# Mutating a minibinder against the ferric uptake regulation protein

The target is the bacterial ferric uptake regulation protein: MAERLNEILSELSGRGFRLTRIRRGVVELFITNALPLSALEVISMLGQSITTFNKTTVYRELAFLKEHGVIKEIQFPHERAKRYELATGEHHHHLICLKCRKVEEIELEGDLEEQEKKILRSRGFHVTNHSLEFLGICQTCRWQA

The starting binder is an 86-residue miniprotein: GGVISGKASSSFLEGMGKFLKNNPELKDYLLSKFSEENQKEIEEYYNAYKKEPMSPDEIDFLMMNMVKAGMYKELNIVENAWEKQQ

The site combines a helical surface of the target, bearing Lys55, Thr56, Tyr59, Arg60 and Leu62, with nearby Ala39 and Leu40 and a loop containing Glu79, Arg80 and Ala81. Helix 4 of the binder runs from the loop across target Tyr59, helix 5 lies by target Thr56, and helix 1 reaches target Arg80.

All structures here are computed, and each effect on binding is judged from a model's assessment of the interface, not measured. Each round makes one mutation in the parent sequence, the best binder so far.

## Round 1: Asp57Arg

Binder Asp57, in helix 4, hydrogen-bonds to the backbone of target Arg80 and Ala81 while lying against the like-charged target Glu79. Changing it to arginine is predicted to be strongly deleterious, and the parent sequence stands. The variant cannot be placed reliably on the target. Any relief from charge repulsion is probably outweighed by losing a short hydrogen-bond acceptor.

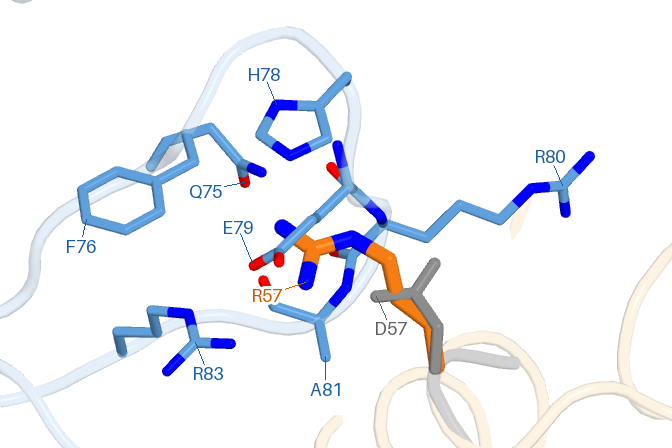
Asp57Arg is overlaid on the parent's pose near target Glu79, Arg80 and Ala81, with the old side chain gray, the new one orange and target residues blue. These views use one predicted model apiece and draw its polar contacts as dashes; the text goes by what most predictions agree on, which may be fewer bonds.

## Round 2: Gly15Leu

Leucine replaces Gly15 of binder helix 1, which makes no consistent contact with the target. The mutation is expected to help and is carried forward. Leu15 rests against target Arg80, while binder Asp60 loses contact with target Ala39. Arginine has a long hydrocarbon stem, and covering it may account for the gain.

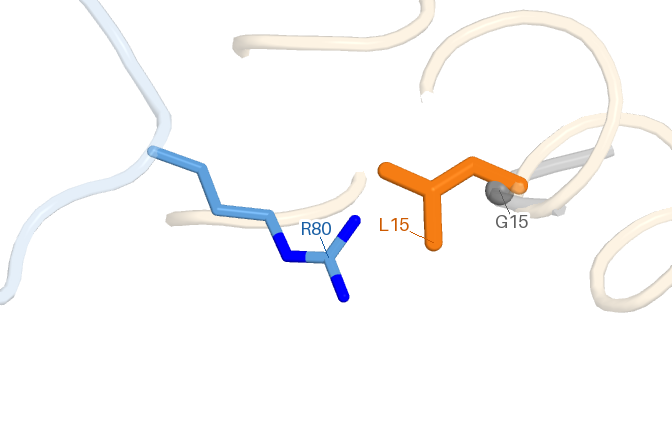
Gly15Leu is shown beside target Arg80.

## Round 3: Asn76Asp

In binder helix 5, Asn76 hydrogen-bonds to target Asn54 and Thr56. Aspartate, similar in shape but negatively charged, is predicted to be beneficial and joins the parent sequence. Its partners are the same, so the contacts alone do not explain the gain. A carboxylate may simply be the better acceptor for them.

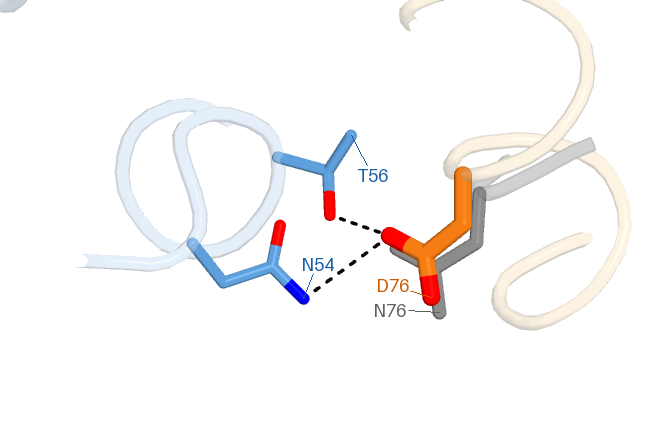
Asn76Asp appears with target Asn54 and Thr56.

## Round 4: Glu14Ser

Glu14 of binder helix 1, which forms a salt bridge with target Arg80, becomes serine. The variant is expected to be a much weaker binder and is set aside. Ser14 has no lasting contact with the target, and packing is also lost between binder Asp60 and target Tyr59, and between binder Val67 and target Arg60. The salt bridge may therefore steady the wider interface.

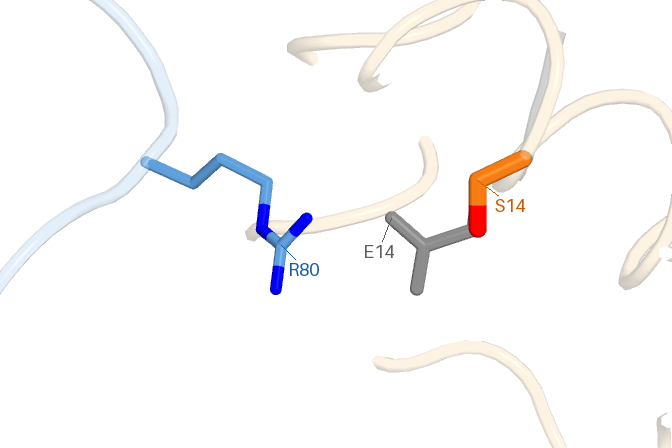
Glu14Ser is drawn with target Arg80.

## Round 5: Asp60Gly

Binder Asp60, in helix 4, sits among target Leu40, Tyr59 and Ala81, hydrogen-bonding to Tyr59 and the Leu40 backbone. Mutation to glycine is expected to hurt badly, so aspartate stays. No dependable binding arrangement emerges. Removing the side chain presumably forfeits those bonds, and glycine may also loosen the helix.

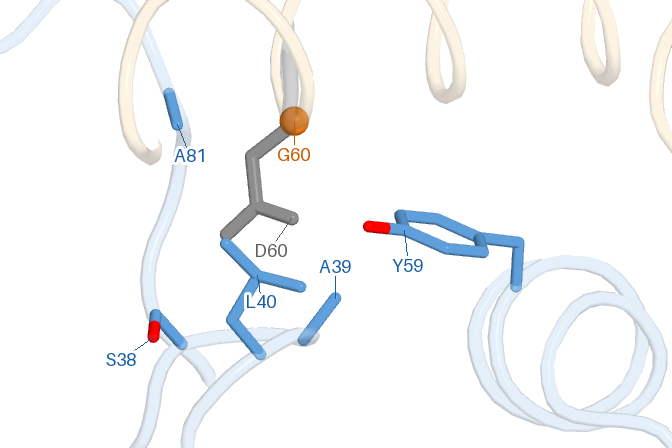
Asp60Gly is superimposed on the parent's pose among target Ala39, Leu40, Tyr59 and Ala81.

## Round 6: Phe61Ile

Phe61 of binder helix 4 lies against target Arg80. Isoleucine in its place is predicted to be highly deleterious and is not kept.

Ile61 touches target Arg80 and Ala81, and Arg80 gains a hydrogen bond from binder Ser11 and a salt bridge with binder Glu58. However, binder Asp57 shifts from target Glu79 toward Ala81 and loses its bond to the Arg80 backbone. The flat aromatic ring may seat this loop in a way that the added contacts cannot replace.

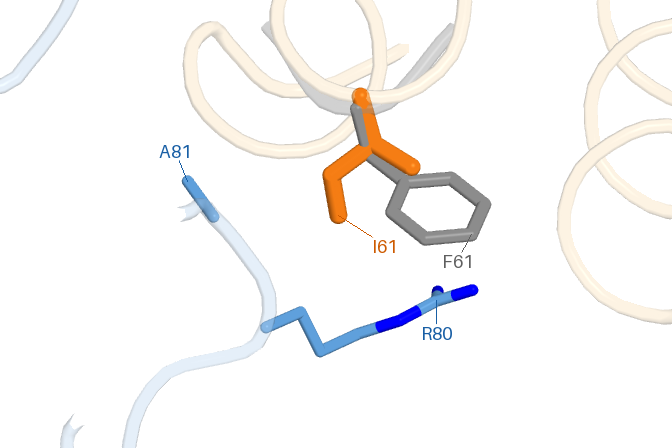
Phe61Ile is shown with target Arg80 and Ala81.

## Round 7: Asp57Pro

Proline now replaces binder Asp57, the partner of the target backbone at Arg80 and Ala81. A far weaker binder is expected, and the parent sequence is unchanged. Pro57 only grazes those residues. Although binder Glu58 now touches target Arg80, binder Glu14 loses its salt bridge, and helix 4 loses some packing against target Tyr59 and Leu62. Proline's side chain cannot hydrogen-bond, which likely leaves the loop unanchored.

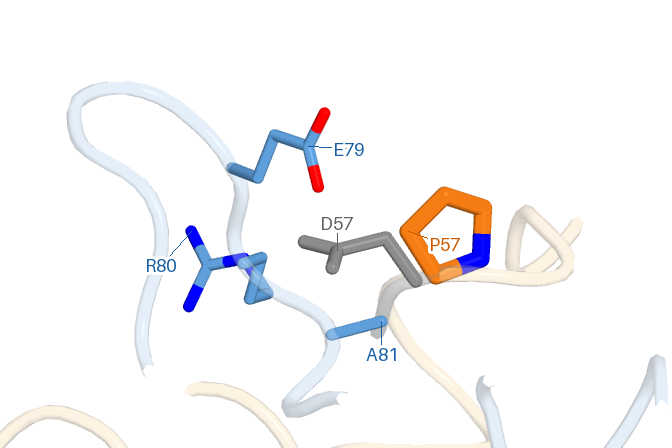
Asp57Pro appears beside target Glu79, Arg80 and Ala81.

## Round 8: Asp57Glu

Glutamate keeps the charge of binder Asp57 but adds a methylene group to the side chain that bonds to the target loop's backbone. The change is predicted to be severely deleterious and is dropped. The model finds no convincing pose, suggesting that the reach of the carboxylate matters and its charge is not enough.

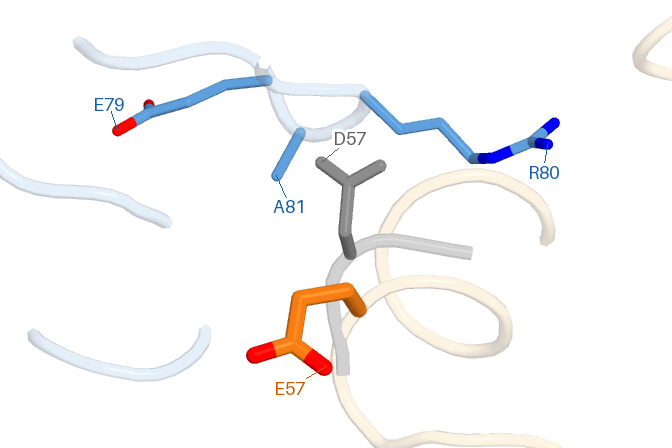
Asp57Glu is drawn alongside target Glu79, Arg80 and Ala81.

## Round 9: Met64Val

Met64, in binder helix 4, nestles against target Tyr59 and Leu62. Substituting valine is expected to hurt greatly, so methionine remains. The variant's position on the target is uncertain. Short, branched valine probably cannot reach this hydrophobic patch, and it is also less suited to a helix.

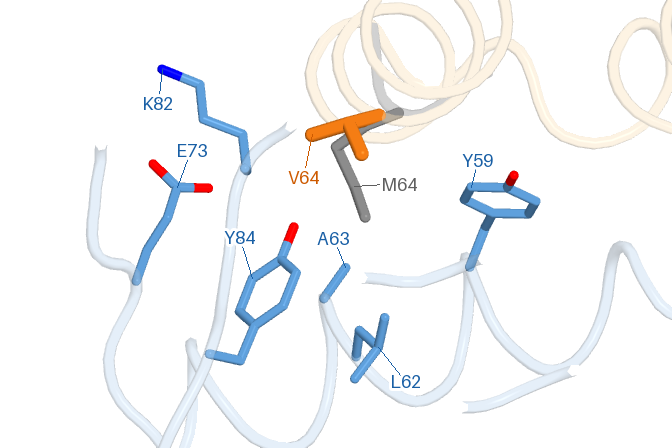
Met64Val is shown near target Tyr59, Leu62 and Tyr84.

## Round 10: Val67Glu

Farther along binder helix 4, Val67 contacts target Tyr59 and Arg60. With glutamate here, the design is expected to be a much weaker binder and is discarded. No well-defined complex is predicted. Glutamate could in principle pair with the arginine, but burying a charge beside the tyrosine ring may cost more than that pairing returns.

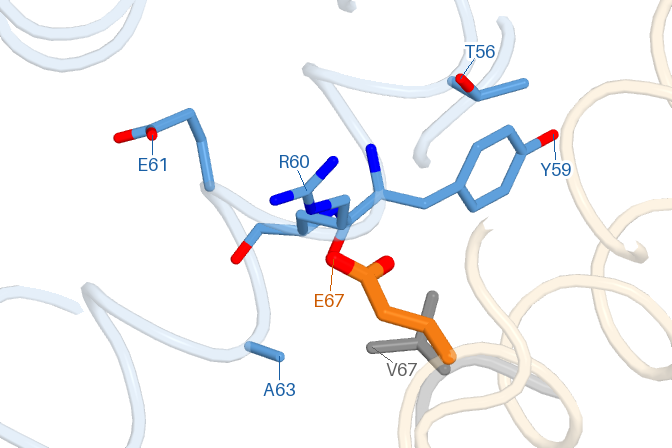
Val67Glu is overlaid on the parent's pose by target Tyr59, Arg60 and Ala63.

## Round 11: Phe61Met

Binder Phe61, whose ring meets target Arg80, is exchanged for flexible methionine. The predicted effect is strongly deleterious, and phenylalanine is retained. There is no trustworthy pose to inspect. Taken with the isoleucine result, this suggests that the position needs an aromatic face as well as hydrophobicity.

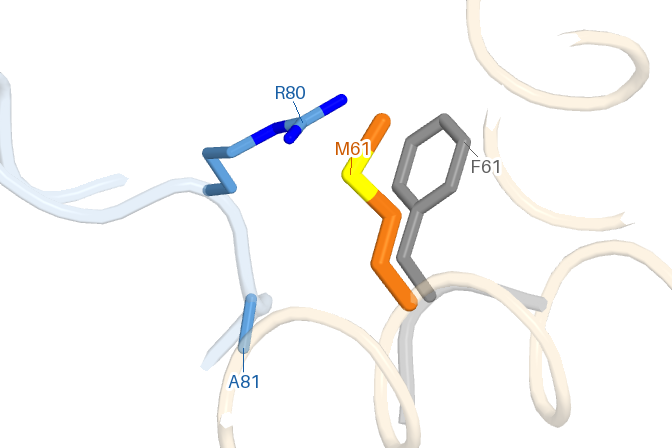
Phe61Met appears with target Arg80 and Ala81.

## Round 12: Asp60Tyr

Tyrosine takes the place of binder Asp60, which bonds to target Tyr59 and the backbone of target Leu40. This is expected to hurt severely and is not adopted. The binder does not settle into a clear orientation. Tyrosine can hydrogen-bond, but its neutral hydroxyl probably lies too far out to stand in for the carboxylate.

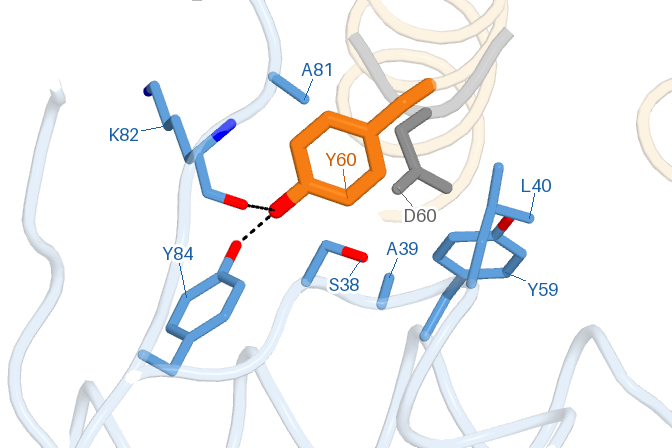
Asp60Tyr is shown among target Ala39, Leu40, Tyr59 and Ala81.

## Round 13: Glu79Met

The binder's own Glu79, in helix 5, leans on target Lys55 and Thr56. Methionine here is predicted to be beneficial and enters the parent sequence. Met79 contacts target Thr56 and Tyr59, and binder Asp60 gains a hydrogen bond to the backbone of target Ala39. The glutamate made no salt bridge to the target, so a nonpolar chain that reaches the tyrosine plausibly uses the space better.

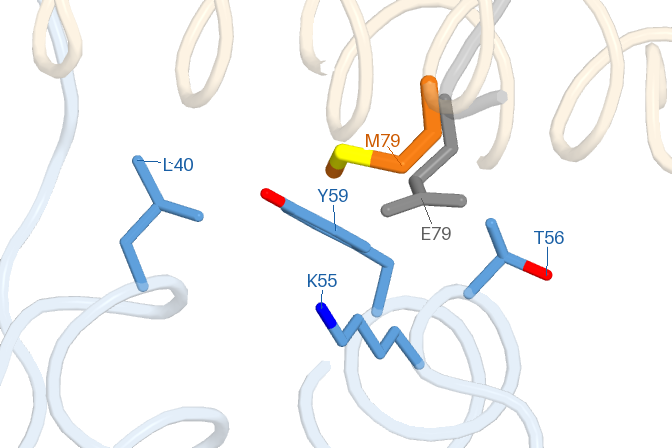
Glu79Met is drawn with target Leu40, Lys55, Thr56 and Tyr59.

## Round 14: Glu83Leu

Glu83 of binder helix 5 forms a salt bridge with target Lys55. Its replacement by leucine is predicted to be roughly neutral, and the parent sequence keeps glutamate. Leu83 scarcely reaches the lysine. The salt bridge apparently contributes little, as is common for ion pairs that compete with water.

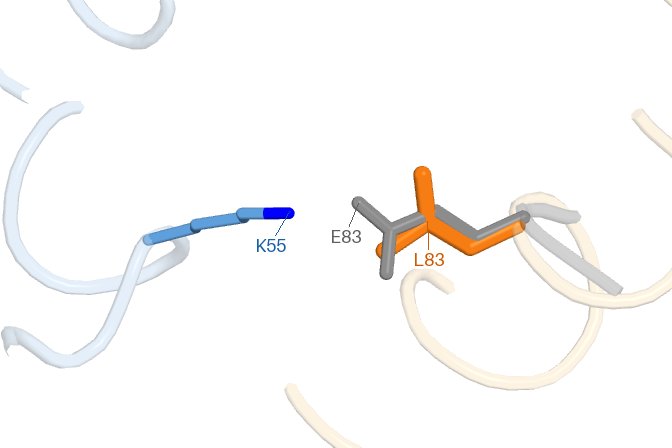
Glu83Leu appears next to target Lys55.

## Round 15: Asp60Trp

Binder Asp60, now bonded to target Tyr59 and the backbone of target Ala39 and Leu40, becomes tryptophan. The result is expected to be a far weaker binder and is left behind. Its placement on the target is unresolved. With glycine, tyrosine and tryptophan all faring poorly, the likeliest common cause is loss of the compact carboxylate.

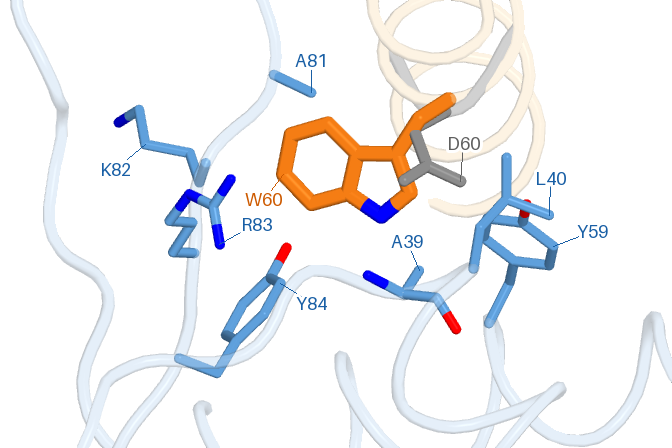
Asp60Trp is superimposed on the parent's pose near target Ala39, Leu40 and Tyr59.

## Round 16: Asp57Glu

Glutamate again replaces binder Asp57, this time in the parent sequence carrying Met79, where aspartate still bonds to the backbone of target Arg80 and Ala81. The mutation is predicted to be deleterious, though less so than in round 8, and is not kept.

Glu57 retains the Arg80 bond and stays near target Glu79, but touches Ala81 without bonding to it. Binder Asp60 trades its hold on target Ala39 for contact with Ala81, which binder Phe61 no longer touches. The extra length seems to push its neighbors out of register.

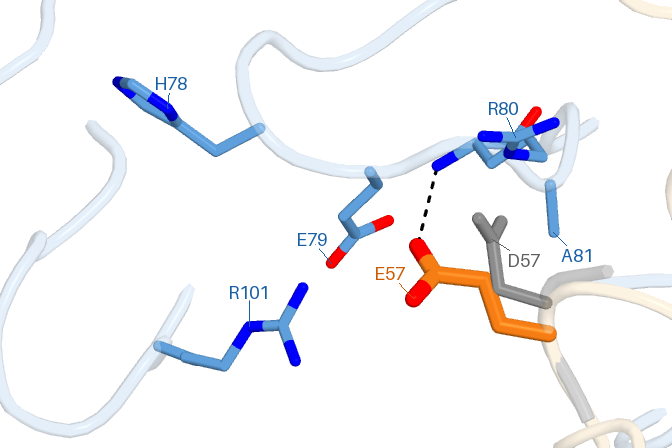
Asp57Glu is shown by target His78, Glu79, Arg80 and Ala81.

## Round 17: Tyr72Asp

Tyr72, in binder helix 5, rests on target Arg60. Aspartate here is expected neither to help nor to hurt appreciably, so tyrosine stays. Asp72 makes only glancing contact with the arginine. Either the ring adds little, or charge attraction offsets the lost packing.

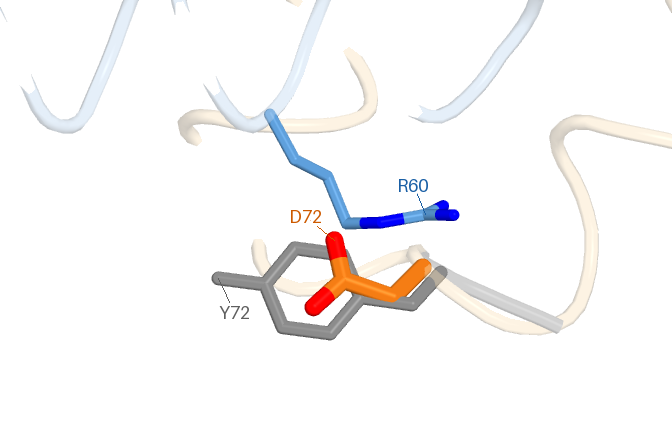
Tyr72Asp is drawn beside target Arg60.

## The final design: Gly15Leu, Asn76Asp and Glu79Met

The best design in the series is: GGVISGKASSSFLELMGKFLKNNPELKDYLLSKFSEENQKEIEEYYNAYKKEPMSPDEIDFLMMNMVKAGMYKELDIVMNAWEKQQ

It is expected to be a much stronger binder than the starting design, and its interface is modelled with confidence.

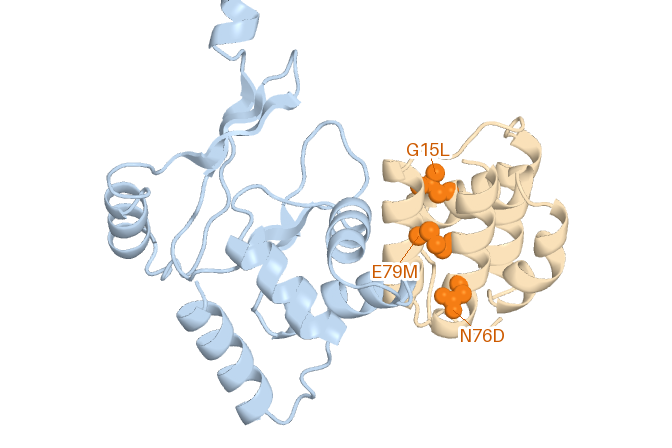
The final complex shows the target in pale blue and the binder in pale orange, with side chains that differ from the start as orange spheres.

## What this target wants from a binder

The predictions favor an interface anchored by short acidic side chains in binder helix 4. Asp57 bonds to the target backbone at Arg80 and Ala81, while Asp60 bonds to target Tyr59 and the backbone at Ala39 and Leu40. Aspartate is also preferred to asparagine at binder position 76, opposite target Asn54 and Thr56.

They also favor surrounding target Arg80 with the binder's acidic Glu14, aliphatic Leu15 and aromatic Phe61, and covering target Tyr59 with the binder's nonpolar Met64, Val67 and Met79. Binder positions 72 and 83 appear more tolerant, although only one substitution is tested at each.

The changes to avoid, by these predictions, are replacing binder Asp57 (even with glutamate) or Asp60, removing the acid at position 14 or the ring at 61, shortening the side chain at 64, and placing a negative charge at 67.